# Designing a nanobody against a glutaredoxin domain-containing protein

The target is a glutaredoxin domain-containing protein from unclassified Caudoviricetes.

Target sequence: MIEVYTSPSCPKCAAIKMYLDAQKVNYLEKSVTVEKFMGELVAQNILTVPVVKYGDKICTGFNKKFLDGVIQDVRCNKNN

Starting nanobody, numbered sequentially along the chain: EVQLVESGGGLVQAGGFLRLSCELRGSTFSDYIVAWFRQAPGKEREFVAGMGDFTRYAEFVKGRFTISRDNAKSTVYLQMSSLKPEDTAIYFCARTSEGASTVEEEDMAYWGRGTQVTVSS

The two are predicted to dock like this:
């Protein structure tokens, strides 16, 4: 499951969500307004959003190459 | 060349306050993580506060310090209040490399020379 950490008024977060929506892949949004989700990032000393997590893979910011790789993995597993 | 210049340190009585400033010279972008660390005599340097899209404070801060930044002035601040003798240290401003998202000491690419804060009892 693709996890996306976001905050309100975050253009890069909106861009990731729009991109994933356009690619028709499911994801779980984790807003850092929820203290538990902010705590998950702080526990890894991460102070920026967006963050995309897929299994053990994690990437900060809008990274199209990373997103495309994760999307491909999701699609390959779905077809398996 | 990126240079970080701290100021605002000095001698203050317990219970007092200080505002530290850190000017980030030579930086053309505002999306770096900035942080304050401190080092007391005979101790290892420790994290105090960090700011990216949101903030993190060390447990010992307990609401006494506030990190902020003014991107127009390329300046980061540490507002310190309710100062204790235990806060006596050299305070360092630091900044990450481009694209970093973590606030570990190892993530800091640029360091200031530090400013001394001395809190008398």
């Amino acid at each position: 499951m693709i996890e996306v950490y976001t905050s309100p008024s975050c253009p890069k977060c909106a861009a990731i969500k729009m991109y994933l929506d356009a690619q028709k892949v499911n994801y779980l949004e984790k807003s850092v307004t929820v203290e538990k989700f902010m705590g998950e990032l702080v526990a890894q000393n991460i102070l920026t959003v967006p963050v995309v997590k897929y299994g053990d893979k994690i990437c900060t910011g809008f990274n199209k190459k990373f997103l495309d790789g994760v999307i491909q993995d999701v699609r390959c597993n779905k077809n398996n | 060349e990126v240079q970080l210049v701290e100021s605002g340190g000095g001698l203050v009585q317990a219970g007092g306050f200080l505002r530290l400033s850190c000017e980030l010279r030579g930086s053309t972008f505002s999306d770096y993580i900035v942080a304050w660390f401190r080092q007391a005599p005979g101790k290892e340097r420790e994290f105090v506060a960090g700011m990216g899209d949101f903030t993190r404070y060390a447990e010992f801060v307990k609401g006494r310090f506030t990190i902020s930044r003014d991107n127009a002035k390329s300046t980061v601040y540490l507002q310190m209040s309710s100062l204790k003798p235990e806060d006596t240290a050299i305070y360092f401003c630091a900044r990450t490399s481009e694209g970093a998202s973590t606030v570990e000491e190892e993530d800091m690419a640029y360091w200031g020379r530090g400013t001394q804060v001395t809190v008398s009892s």

Every structure and outcome here is a computed prediction, with no laboratory measurement behind it.

## D53G

The binder's Asp53, in CDR2, makes a backbone-to-backbone hydrogen bond with target Leu47, touches Thr48 and hydrogen-bonds to the Val49 backbone. After D53G, does the binder bind more or less avidly?

Prediction: Less avidly, it seems. The variant has no reliable docked position. Glycine probably gives up the bond to Val49 and loosens CDR2.

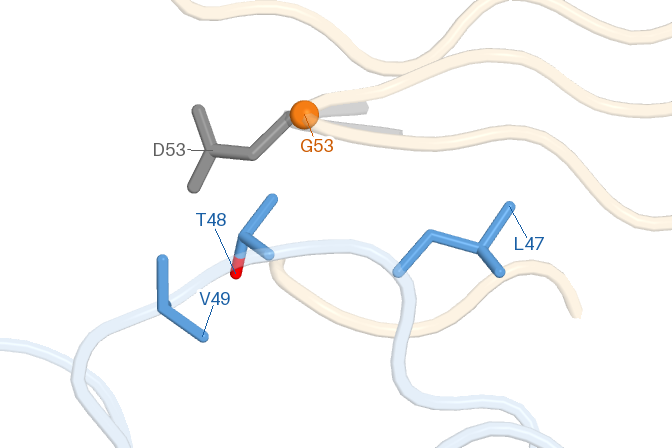
D53G beside target Leu47, Thr48 and Val49, with the old side chain gray, the new one orange and target residues blue. The close-ups each come from a single predicted structure, whose polar contacts are dashed; the text follows the consensus of the predictions, so the two can differ.

## E104W

The binder's Glu104, in CDR3, touches and hydrogen-bonds to target Asn45. True or false: relative to the starting design, E104W would favor binding.

Prediction: True, and this variant becomes the current lead. Tryptophan rests against Asn45 without the hydrogen bond. Shedding a charge that is costly to shield from water may outweigh that loss.

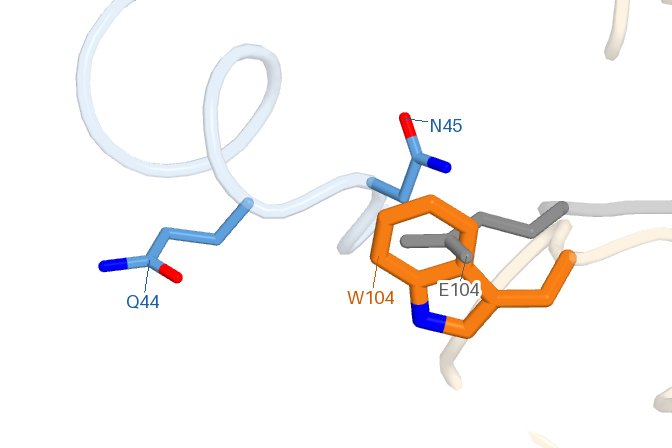
E104W beside target Gln44 and Asn45.

## G50Y

The binder's Gly50, in CDR2, only grazes target Leu47. Would G50Y hurt the binder's grip?

Prediction: Yes, it would weaken binding greatly. No dependable complex emerges, perhaps because the ring takes up room that Leu47 needs.

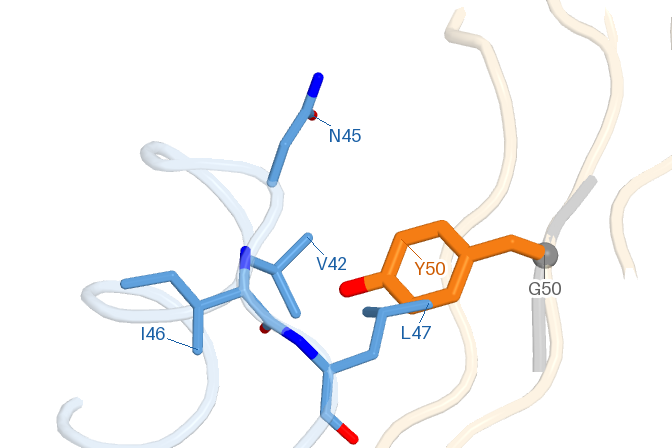
G50Y laid onto the earlier pose, with target Val42, Asn45, Ile46 and Leu47.

## S101N

The binder's Ser101, in CDR3, pairs backbones with target Leu47, hydrogen-bonds to Thr48 and Thr60, and sits against Thr60. Is the S101N variant going to bind worse?

Prediction: Yes, worse. Asparagine keeps those interactions and also presses on Thr48, but binder Phe54 loses touch with target Val42 and Ile46. The larger side chain may nudge the binder out of its best fit.

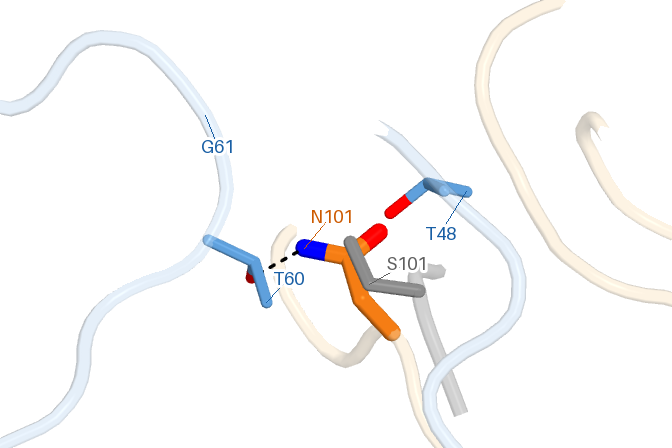
S101N beside target Thr48, Thr60 and Gly61.

## W104T

The current lead's Trp104 rests against target Asn45. A colleague thinks W104T would bind more poorly; is that so?

Prediction: No, binding is comparable, and tryptophan stays. Threonine still touches Asn45, although binder Val103 no longer nestles against it. The large ring appears dispensable, which fits the idea that removing glutamate is what matters.

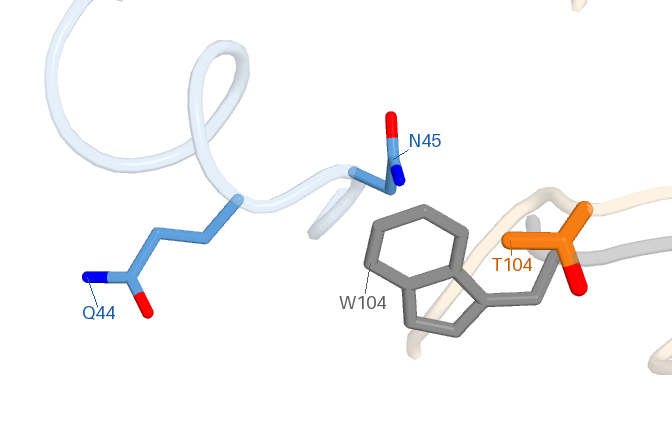
W104T beside target Gln44 and Asn45.

## F54T

The binder's Phe54, in CDR2, lies against Met38, Leu41 and Val42 on a target helix, and Ile46, Leu47 and Thr48 in the following loop. It also pairs backbones with Leu47. True or false: F54T would cost the binder some of its binding.

Prediction: True, and the loss is large. The complex becomes uncertain. Threonine is probably too short and polar to fill this hydrophobic patch.

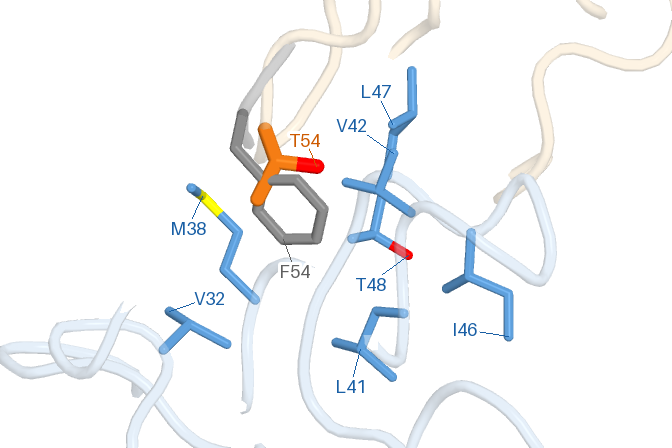
F54T laid onto the earlier pose, with target Val32, Met38, Leu41, Val42, Ile46, Leu47 and Thr48.

## D53W

The binder's Asp53 lies along target Leu47 and Thr48, bonding to the Val49 backbone. With tryptophan in its place, is binding more or less avid?

Prediction: Far less avid, it seems. The variant finds no convincing placement. A bulky indole presumably crowds the loop and cannot accept a hydrogen bond as aspartate does.

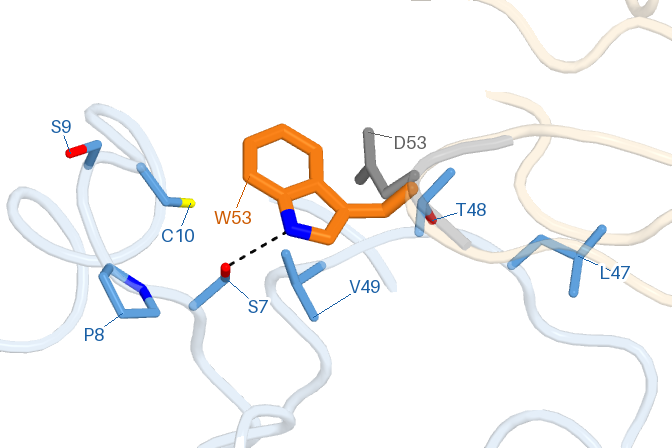
D53W beside target Ser7 through Cys10 and Leu47 through Val49.

## S101L

The binder's Ser101 hydrogen-bonds to target Thr48, Thr60 and the Leu47 backbone. True or false: relative to the current lead, S101L would favor binding.

Prediction: False; it would disfavor binding. Leucine loses those bonds and settles against target Ile46, Ile58, Cys59 and Thr60. Binder Asp31 gains a salt bridge to target Lys12 and Asp53 a hydrogen bond to Thr48, while Thr102 leaves Ile46. Taken with asparagine, this suggests the site suits a side chain both small and polar.

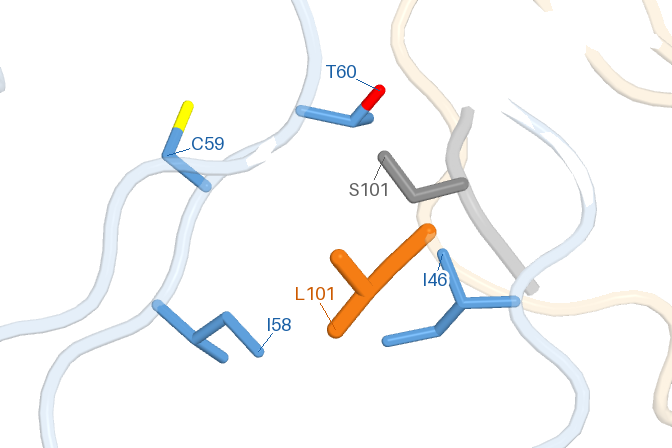
S101L with the old binder laid onto the new pose, beside target Ile46, Ile58, Cys59 and Thr60.

## G52S

The binder's Gly52, in CDR2, makes only glancing contact with target Leu47. Would G52S hurt the grip?

Prediction: Yes, it would weaken binding sharply. No trustworthy arrangement appears. The loop may need the close approach or backbone shape that glycine allows.

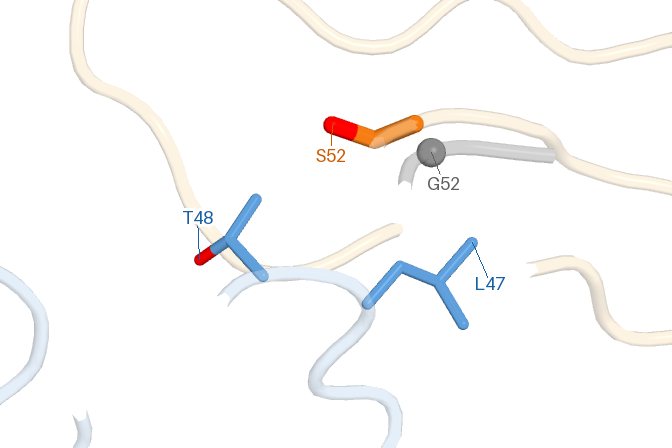
G52S beside target Leu47 and Thr48.

## G52M

This swap puts methionine at the binder's Gly52, which brushes target Leu47. Is the variant going to bind worse?

Prediction: Yes, worse. Methionine reaches target Thr48, but binder Ile33 loses its contact there, as does Ser101 its hydrogen bond, and Phe54 leaves Ile46. Any side chain here may disturb the neighbors, though the contacts do not explain why methionine fares better than the smaller serine.

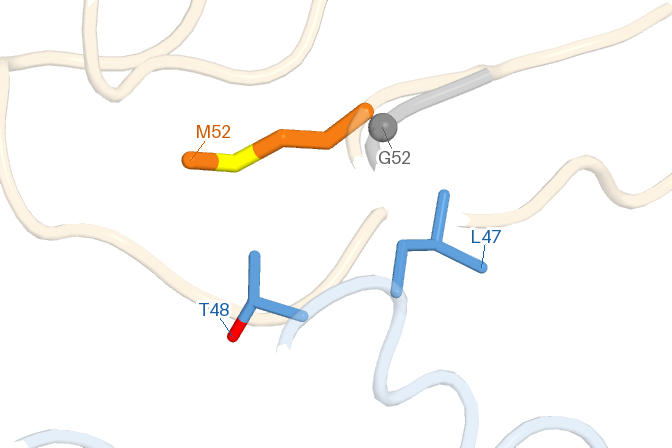
G52M beside target Leu47 and Thr48.

## G50F

The binder's Gly50 lies just within reach of target Leu47. Suppose a classmate expects G50F to bind more poorly than the current lead; would you agree?

Prediction: Your classmate is right, by a wide margin. The docking is unreliable. Phenylalanine lacks tyrosine's hydroxyl, so ring bulk is the likely problem in both.

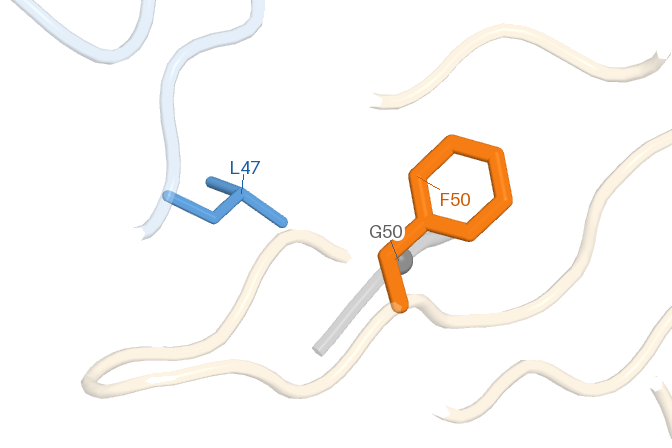
G50F beside target Leu47.

## R56P

The binder's Arg56, in CDR2, touches target Val42 and Asn45 and hydrogen-bonds to the latter. True or false: R56P would cost some binding.

Prediction: False; binding is retained, and the current lead stands. Proline touches Val42 and Leu47 but drops the hydrogen bond. Binder Phe47 now meets target Leu47 and Ser101 leans on Thr48, while Phe54 loses Val42 and Ile46. The gains and losses may simply cancel.

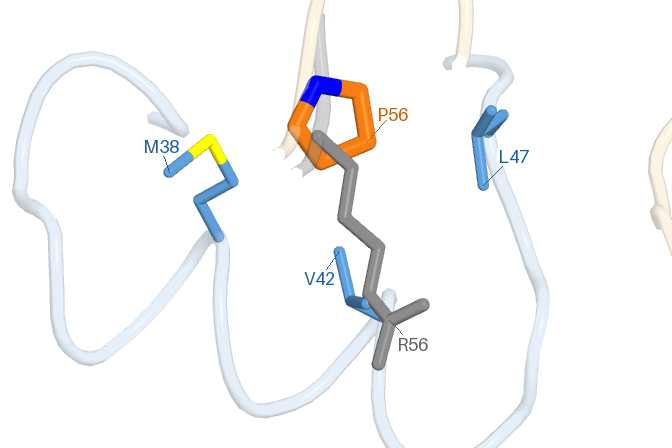
R56P with the old binder laid onto the new pose, beside target Met38, Val42 and Leu47.

## V103T

The binder's Val103, in CDR3, pairs backbones with target Asn45 and nestles against Asn45 and Leu47. After V103T, is binding more or less avid?

Prediction: Less avid, it seems. Threonine keeps the backbone bond and the Leu47 contact but no longer fits snugly against Asn45. Binder Thr102 leaves target Ile46, while Asp31 gains the salt bridge to Lys12. The two side chains are similar in shape, so the likely cost is a hydroxyl beside hydrophobic Leu47.

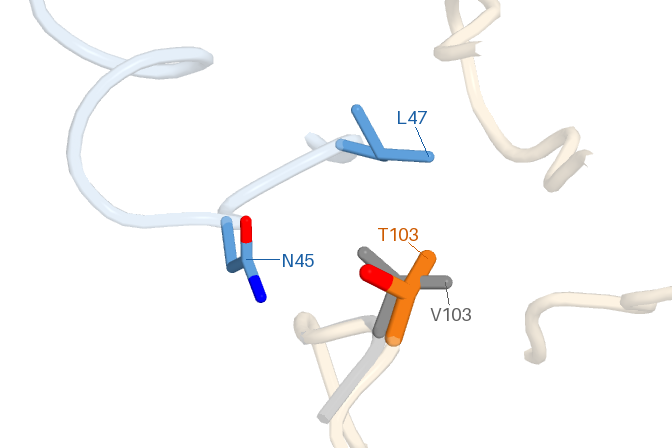
V103T beside target Asn45 and Leu47.

## I33R

The binder's Ile33, in CDR1, rests on target Leu47 and Thr48. True or false: I33R would favor binding.

Prediction: False; it would strongly disfavor binding. The variant has no well-defined bound position. A long, charged side chain probably fits poorly where a compact hydrocarbon covers Leu47.

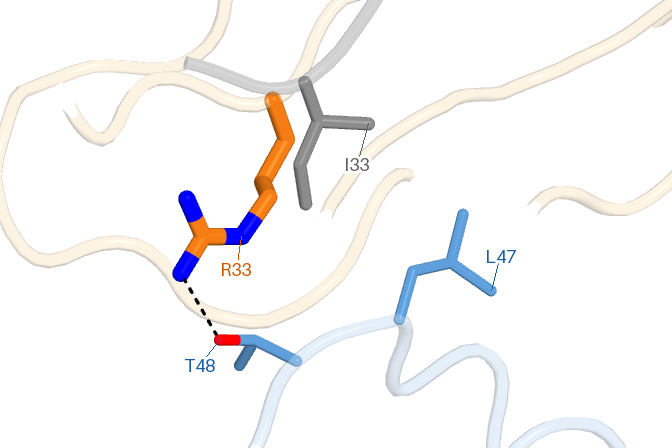
I33R beside target Leu47 and Thr48.

## F54L

The binder's Phe54 spans the target's Met38, Leu41, Val42 and the loop from Ile46 to Thr48. Would F54L hurt the grip?

Prediction: No, it would improve it, and F54L joins E104W in the current lead. Leucine keeps Met38, Leu41, Val42 and Leu47, including the backbone bond, and trades Ile46 and Thr48 for Val32. It may fit this patch more neatly than a flat ring while supplying the hydrophobic reach that threonine lacks.

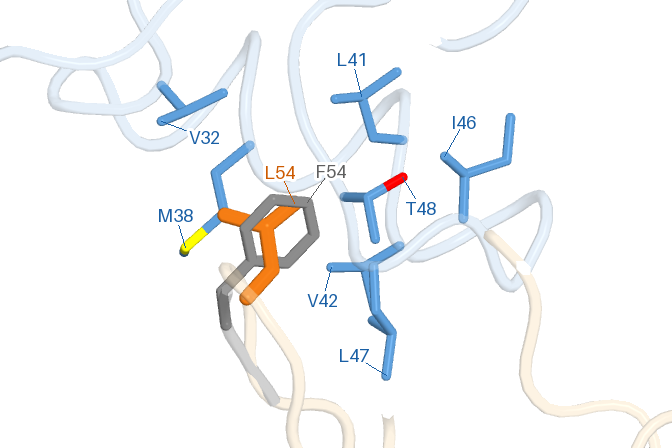
F54L beside target Val32, Met38, Leu41, Val42, Ile46, Leu47 and Thr48.

## R56K

In the current lead, Arg56 touches target Val42, Asn45 and Leu47 and hydrogen-bonds to Asn45. Is the R56K variant going to bind worse?

Prediction: No, better, so R56K is carried forward too. Lysine keeps the hydrogen bond and lies along Val42 and Leu47. Its slimmer tip may fit more easily than arginine's while offering the bond that proline cannot, but the contacts change too little to be sure.

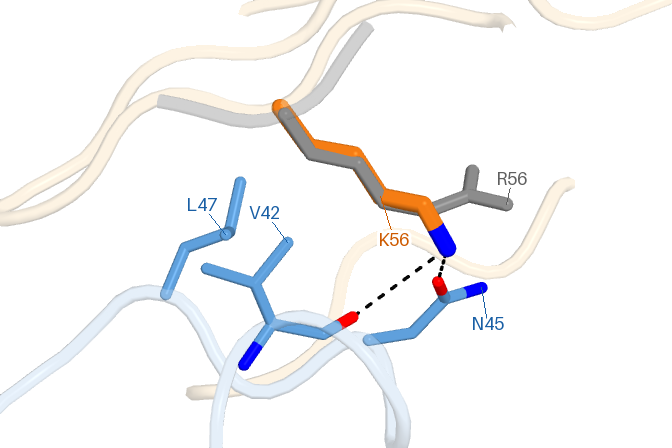
R56K beside target Val42, Asn45 and Leu47.

## D53K

The binder's Asp53 now touches both target Thr48 and Val49, still bonding to the Leu47 and Val49 backbones. A colleague suspects D53K would bind more poorly; what is your opinion?

Prediction: Your colleague is right, and the drop is large. No credible complex forms. Like glycine and tryptophan, lysine offers no side-chain acceptor for the Val49 backbone, which may be their shared weakness.

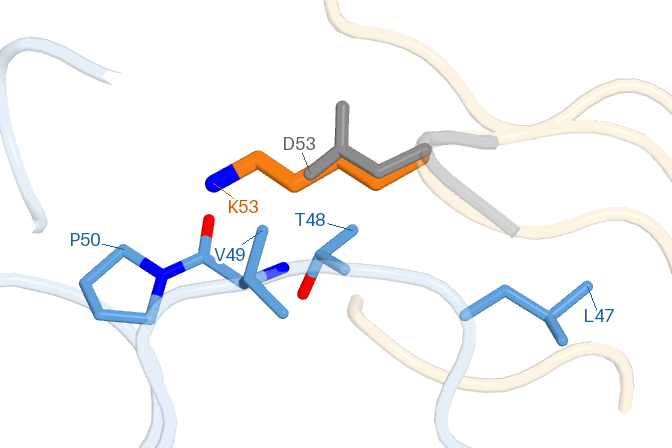
D53K laid onto the earlier pose, with target Leu47, Thr48, Val49 and Pro50.

## W104L

The binder's Trp104 still leans on target Asn45. True or false: W104L would cost some binding.

Prediction: False; binding is retained, and the swap is not adopted. Leucine also touches Asn45, while the current lead's salt bridge from Asp31 to target Lys12 disappears at no evident cost. Position 104 seems to accept varied uncharged side chains.

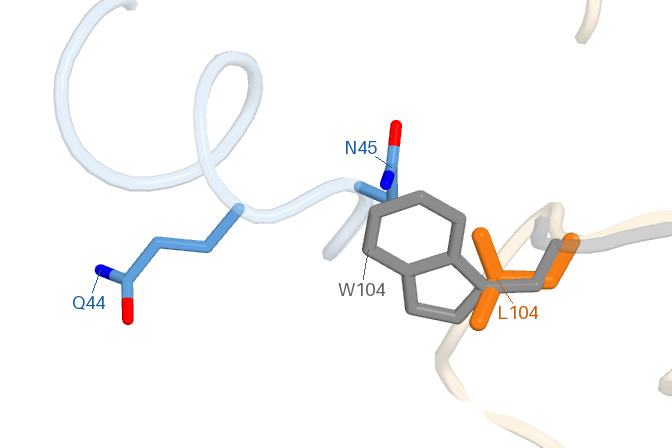
W104L beside target Gln44 and Asn45.

## What this target wants from a binder

The best design is E104W+F54L+R56K. It has a confidently modelled interface and is predicted to bind far better than the starting nanobody.

Final sequence: EVQLVESGGGLVQAGGFLRLSCELRGSTFSDYIVAWFRQAPGKEREFVAGMGDLTKYAEFVKGRFTISRDNAKSTVYLQMSSLKPEDTAIYFCARTSEGASTVWEEDMAYWGRGTQVTVSS

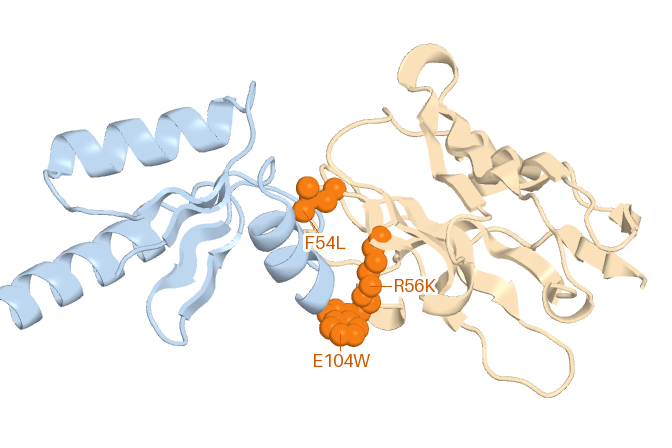
The final complex, with the target pale blue, the binder pale orange and the side chains that differ from the start as orange spheres.

The predictions favor a binder that clasps the target loop from Asn45 to Val49, centered on Leu47. Binder positions 53, 54 and 101 pair backbones with Leu47, and 103 does so with Asn45. Around these bonds they favor hydrophobic side chains: Ile33 and Val103 against Leu47, and Leu54 against the helix bearing Met38, Leu41 and Val42.

The preferred polar residues are Asp53 for the target's Val49 backbone, a small Ser101 for Thr48 and Thr60, and Lys56 for Asn45. At binder position 104, tryptophan is preferred to glutamate, and threonine or leucine serves about equally.

The predictions argue against replacing the binder's Gly50, Gly52 or Asp53, enlarging Ser101, or putting polar or charged groups at 33, 54 or 103. New contacts alone are a poor guide, since several variants gain them and are still predicted to bind worse.